# A minibinder at the surface of a YkuS family protein

The starting design is a 67-residue minibinder that lays its first two helices against a YkuS family protein from Syntrophomonadaceae.

Target sequence: MNKVVAVDDGLAPVKNFLTEQGCRIINIDAARNQKVDAVILSGMDRNFLGMSDIMIDAPVVSAEGMSPEEIWMAIKQVSRDLQ

Starting binder: SSKFNKIFKSGLKIIRILLKLKKFKQALLTAKFYLAVFKVSGSKEAKFYSKELSKVYKKVYKKYKAQ

Here is the predicted structure of the unmutated complex.
Amino acid sequence: MNKVVAVDDGLAPVKNFLTEQGCRIINIDAARNQKVDAVILSGMDRNFLGMSDIMIDAPVVSAEGMSPEEIWMAIKQVSRDLQ
Amino acid sequence: SSKFNKIFKSGLKIIRILLKLKKFKQALLTAKFYLAVFKVSGSKEAKFYSKELSKVYKKVYKKYKAQ
Repeated sequence: MNKVVAVDDGLAPVKNFLTEQGCRIINIDAARNQKVDAVILSGMDRNFLGMSDIMIDAPVVSAEGMSPEEIWMAIKQVSRDLQ
Repeated sequence: SSKFNKIFKSGLKIIRILLKLKKFKQALLTAKFYLAVFKVSGSKEAKFYSKELSKVYKKVYKKYKAQ
């Protein structure tokens, strides 16, 4: 698995879990300048949503109400388009 | 459980903002991700929100294709 996931700094459990699954974790600011498989926000980050003029071909997801496991399973599910 | 209602509402807020910013591909991918969240959960409540989100996905898809 070679997923690159941008995760909000305040989401340590999500970062730790995704790292254990083999994901490469980058911070939100870095996502503006590279391809990522998903962007995981701790809440509604209007600054990120409004300031991202660079095209990001990735879902933007709030972690609110989700476990790290649910986030990971959903990342895997959307990656299986041809499966 | 109200956790799926919270997830659904958060997803809708993000999608609406992305559509207002004309980030149609991001909105479409976001809707698809939230559909996957409800699909992997498998509960009765998650199935309800999956159907509601499918309506949103179809609307976003039309906007994306109109580009």

Helix 1 runs past target M44, L49 and the loop around G65. Helix 2 crosses the target's V60–S62 strand and meets its helix around A74. Every structure here is computed, and every outcome is a prediction drawn from a modelled interface, not a measurement.

Each variant is made from the reference, the best design so far, and compared with it. Its swaps carry forward only if it becomes the new reference. Residues belong to the binder unless identified as the target's.

## The two contact helices

What does K3F/I14L/V37I do, given that K3 forms a salt bridge with target E70, I14 meets target M44 and V60–S62, and V37 touches target M66?

The variant ranks far lower. F3 only grazes target E70, L14 loses target V60 and S62, and I37 keeps its partner. The missing charge pair is one plausible cost.

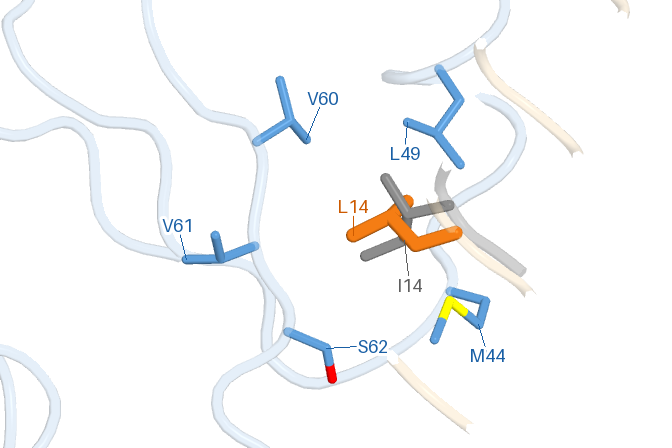
I14L is shown beside target M44 and V60–S62, with the old side chain gray, the new one orange and target residues blue. Only one of the repeated predictions is pictured each time, with dashes for its possible hydrogen bonds; the text follows the consensus of the predictions, so the two can differ.

How does Q26L/L29I/A36L fare, where Q26 touches target I56, L29 target D57–P59, and A36 target A74 and Q77?

The predicted effect is strongly negative. L26 adds target V60 and I29 keeps its contacts, but L36 trades target A74 for V78. Y34 also loses target M66, suggesting that added bulk disturbs helix 2.

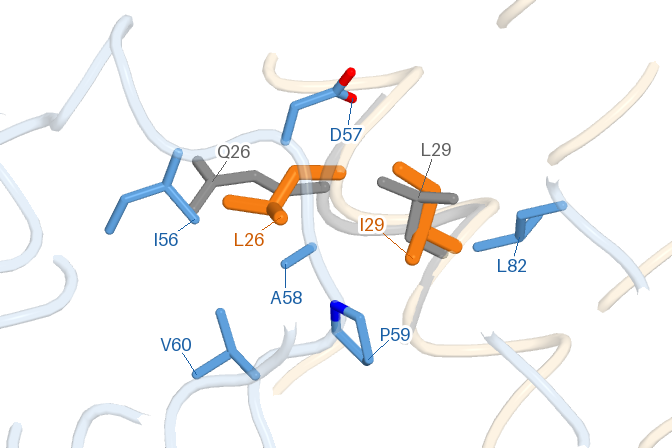
L29I and Q26L lie along target I56–V60.

K6 has no lasting partner, I17 touches target M44, R46 and L49, and Y34 meets target V61 and M66 while hydrogen-bonding to the S62 backbone. What follows from K6R/I17F/Y34N?

The modelled interaction gets much weaker. R6 pairs with target E64 and F17 meets target L49 and S52, but N34 merely brushes target V61. Asparagine is probably too short to replace tyrosine's ring and hydroxyl.

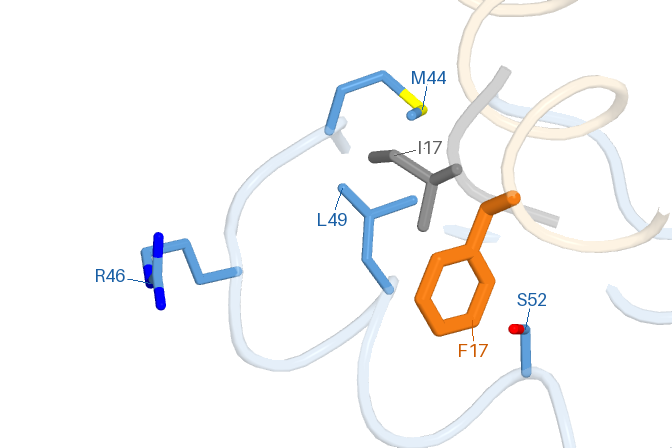
I17F appears with target M44, R46, L49 and S52.

What happens with I14K/I17L/L21K, when I14 and I17 share target M44 and L21 rests on target L49?

Predicted affinity is about unchanged, so the reference stays. K14 and L17 meet target F48, K14 retains target V61 and S62, and K21 bonds with target S52 and D53. Lysine's long hydrocarbon stem may preserve packing while new polar contacts offset losses.

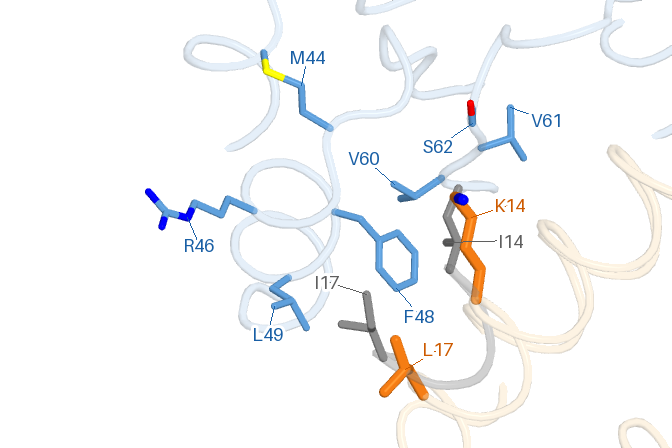
I14K and I17L are drawn near target M44, F48, L49 and V60–S62.

## The central strand and its flanks

K6 makes no stable contact, L29 lies on target D57–P59, and A36 faces target A74 and Q77. Where does K6P/L29V/A36R rank?

It ranks far lower. P6 remains unengaged, V29 loses target D57, and R36 bonds to the target's Q77 backbone but leaves A74. Proline may also strain helix 1.

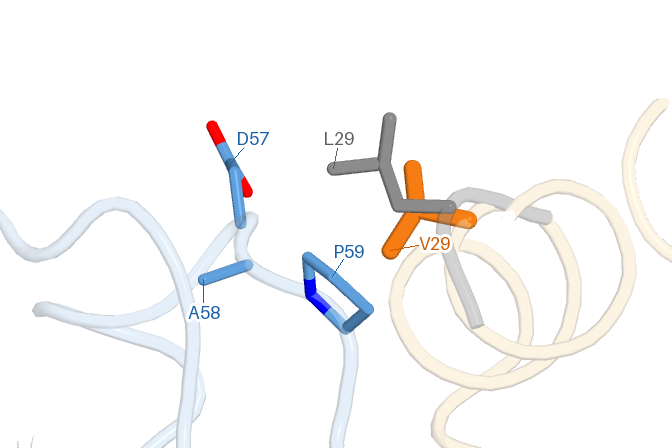
L29V sits beside target D57–P59.

What is expected of L21V/K25P/L29V, given L21's contact with target L49, K25's salt bridge to target D57 and L29's place on target D57–P59?

These swaps are expected to hurt. V21 shifts to target G50, and neither P25 nor V29 holds target D57. Abandoning that acidic residue probably contributes.

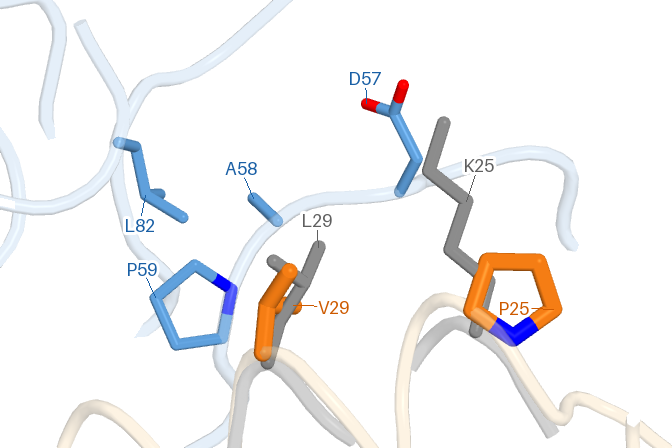
L29V and K25P appear with target D57–P59 and L82.

T30 hydrogen-bonds to the target's V60 backbone, F33 nestles among target P59, V61, A74, I75 and V78, and K39 touches target Q77. How does T30W/F33V/K39T compare?

Predicted affinity is much lower. No reliable binding arrangement emerges, so contacts cannot explain it. Tryptophan might crowd the strand while valine underfills the pocket.

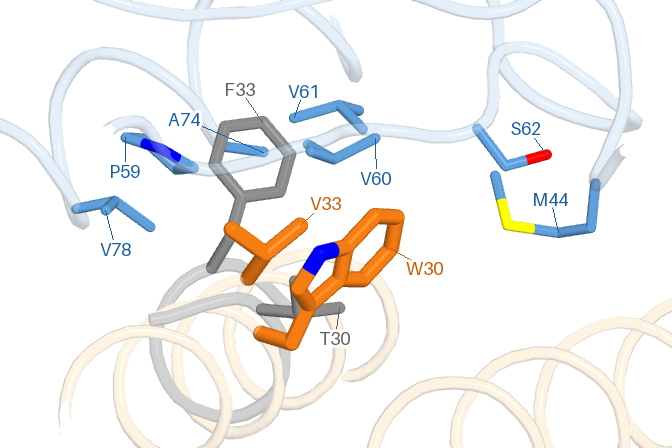
F33V and T30W are shown with target P59–S62, A74 and V78.

What does S10N/Y34Q/V37G bring, where S10 hydrogen-bonds to target E64, Y34 holds target V61, S62 and M66, and V37 also meets target M66?

The predicted effect is large and negative. N10 keeps the hydrogen bond and adds target M44, but Q34 and G37 hardly reach the target. Lost packing around target M66 is a likely cause, and glycine can loosen a helix.

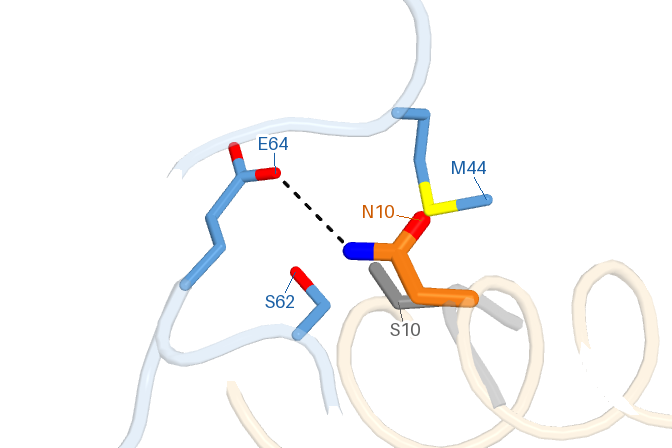
S10N lies near target M44, S62 and E64.

I14 spans target M44 and V60–S62, L21 touches target L49, and F33 fills the pocket by target V61. Does I14A/L21M/F33Y change the ranking?

The variant ranks much lower. A14 retains only target M44, M21 moves to target S52, and Y33 keeps the pocket contacts. A gap at position 14 or a buried hydroxyl at 33 could be responsible.

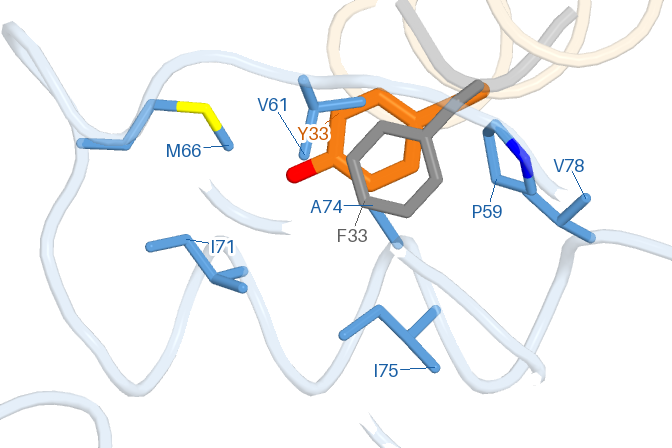
F33Y is drawn among target P59, V61, A74, I75 and V78.

How about S10T/I14T/V37I, with S10 bonded to target E64, I14 on target M44 and the strand, and V37 on target M66?

The modelled interaction gets weaker. T10 loses the hydrogen bond and T14 leaves the strand, although I37 adds target E70 and A74. Threonine may be too small and polar for position 14.

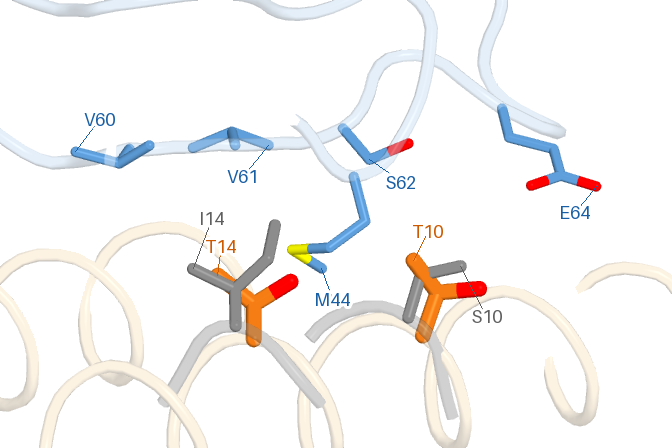
I14T and S10T appear beside target M44, V60–S62 and E64.

## Along helix 2

K32 skims target V78 and D81, F33 occupies the pocket by target V61, and A36 meets target A74 and Q77. What comes of K32L/F33Y/A36Y?

The combination is expected to hurt considerably. L32 and Y36 rest on target V78, but Y36 loses target A74, and Y33 gives up target P59 and I75 while gaining M66. The two tyrosines may alter how the helix sits.

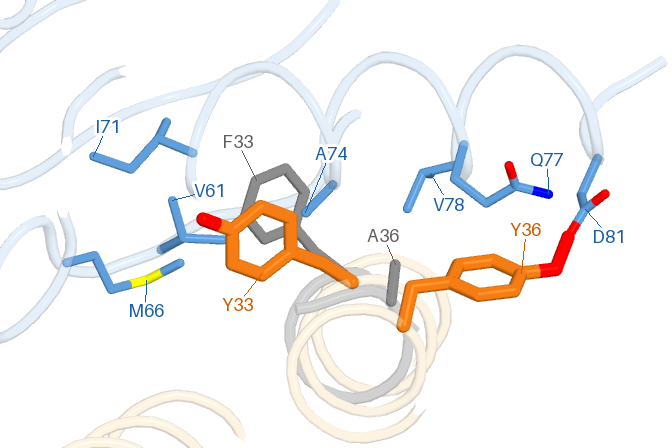
F33Y and A36Y are shown with target V61, M66, A74, Q77 and V78.

Where does I7H/A36F/V40Y land, when I7 touches target G65 and M66, A36 target A74 and Q77, and V40 target M73 and Q77?

It ranks lower. H7 adds a bond to the target's G65 backbone, but F36 exchanges target A74 for V78, and Y40 loses target Q77. Large rings seem to fit poorly against this target helix.

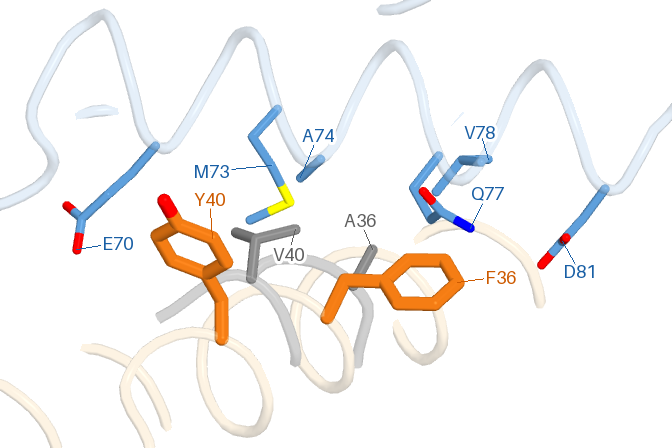
A36F and V40Y face target M73, A74, Q77 and V78.

K25 pairs with target D57, Q26 touches target I56, and T30 bonds to the target's V60 backbone. What is the effect of K25N/Q26F/T30L?

The modelled interaction gets far weaker, and the binder's placement is too uncertain to assign contacts. Both variants that remove T30's hydroxyl end this way, hinting that it matters, though neither isolates it.

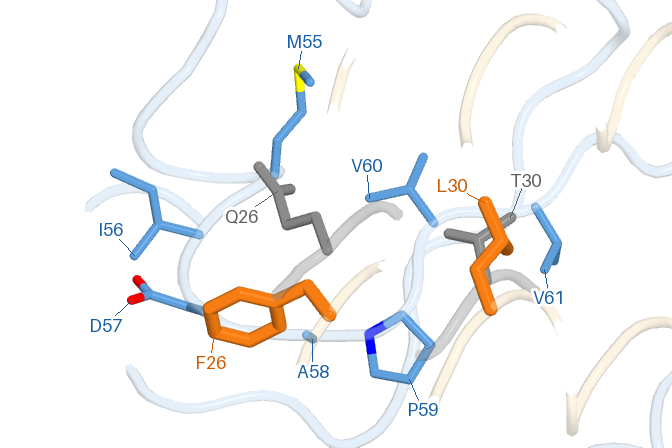
Q26F and T30L are drawn along target M55–V61.

How does I7L/A36R/V37I perform, given that I7 meets target G65 and M66, A36 target A74 and Q77, and V37 target M66?

Predicted affinity is far lower. L7 loses target G65, while R36 and I37 keep their partners. S10 and Y34 lose target E64 and M66 respectively, suggesting a shifted fit, but the contacts only partly explain so large a drop.

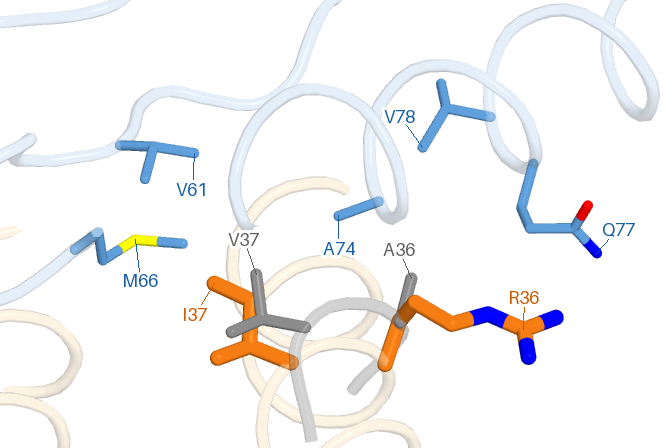
A36R and V37I sit near target M66, A74 and Q77.

## The target's loops and pocket

K3 pairs with target E70, K25 pairs with target D57, and L29 covers target D57–P59. What does K3R/K25R/L29K do?

The predicted effect is positive, and this variant becomes the reference. Both arginines keep their salt bridges, and R3 adds a bond to the target's G65 backbone. K29 preserves the packing, reaches target L82, and engages both the charge and backbone of target D57. Long basic side chains probably suit these edges by combining packing with polar bonds.

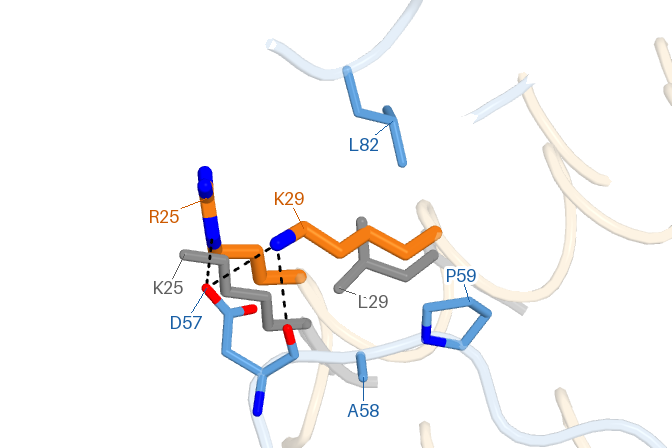
L29K and K25R appear beside target D57–P59 and L82.

In this reference, I14 meets target M44, F48 and V60–S62, K29 holds target D57, and F33 fills the pocket by target V61. What follows from I14L/K29F/F33E?

The variant ranks far lower. The binder docks differently, with L14 on target V61 and V78, F29 on target L41, M44 and S62, and E33 by target N47–L49. The cost of burying glutamate in a hydrophobic pocket may drive the move.

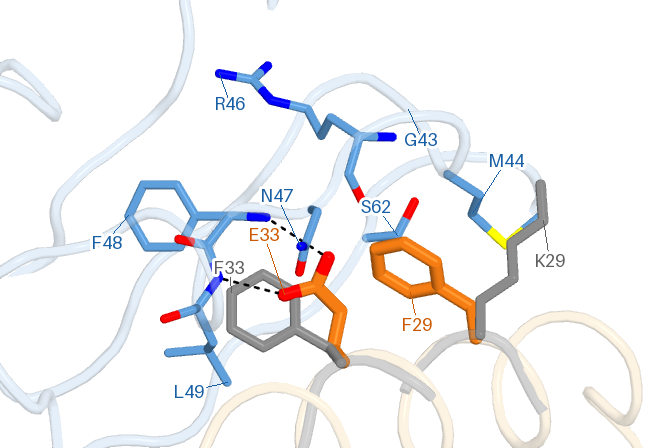
F33E and K29F are shown near target M44, N47–L49 and S62, with the old binder overlaid on the new pose.

K9 has no regular partner, L18 touches target F48, and K32 grazes target V78 and L82. How does K9I/L18M/K32E fare?

Predicted affinity is higher, making this the new reference. I9 stays unengaged, M18 meets target V60, and E32 hydrogen-bonds to the side chain and backbone of target S79. R25 gains a bond to the target's R80 backbone and, like L28, touches target L82. A closer hold on the target's tail may explain the gain, though no swap is tested alone.

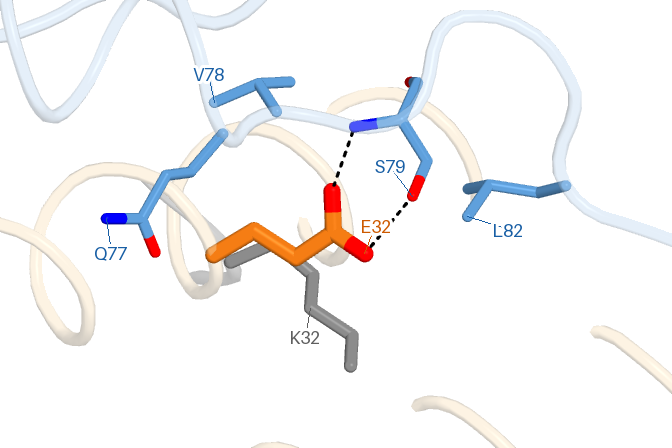
K32E is drawn with target Q77–S79 and L82.

## The whole interface

The best design carries K3R/K9I/L18M/K25R/L29K/K32E and ranks higher than the start, with a confidently predicted interface.

Final binder: SSRFNKIFISGLKIIRIMLKLKKFRQALKTAEFYLAVFKVSGSKEAKFYSKELSKVYKKVYKKYKAQ

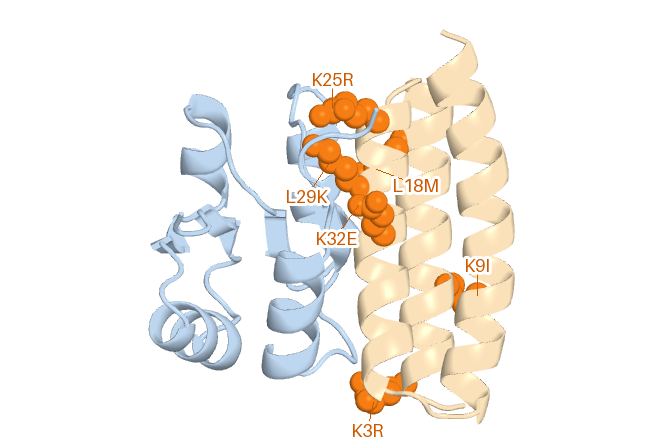
The final complex shows the target in pale blue and the binder in pale orange, with side chains changed from the start as orange spheres.

The predictions favor a hydrophobic center: F33 in the pocket between the target's strand and helix, I14 against target M44 and V61, and I7, Y34 and V37 around target M66. The hydroxyl-bearing T30 and Y34 bond to the strand's backbone, while small A36 fits against target A74.

At the edges, they favor long basic residues at position 3 for target E70 and at 25 and 29 for target D57. A hydrogen-bond acceptor at 32 for target S79 is favored together with flexible methionine at 18.

Because swaps come in groups, individual cautions are inferences. The predictions argue against polar or smaller residues at 33, shorter ones at 34, bulk at 30 or 36, proline or glycine within the contact helices, and losing the salt bridges to target D57 and E70.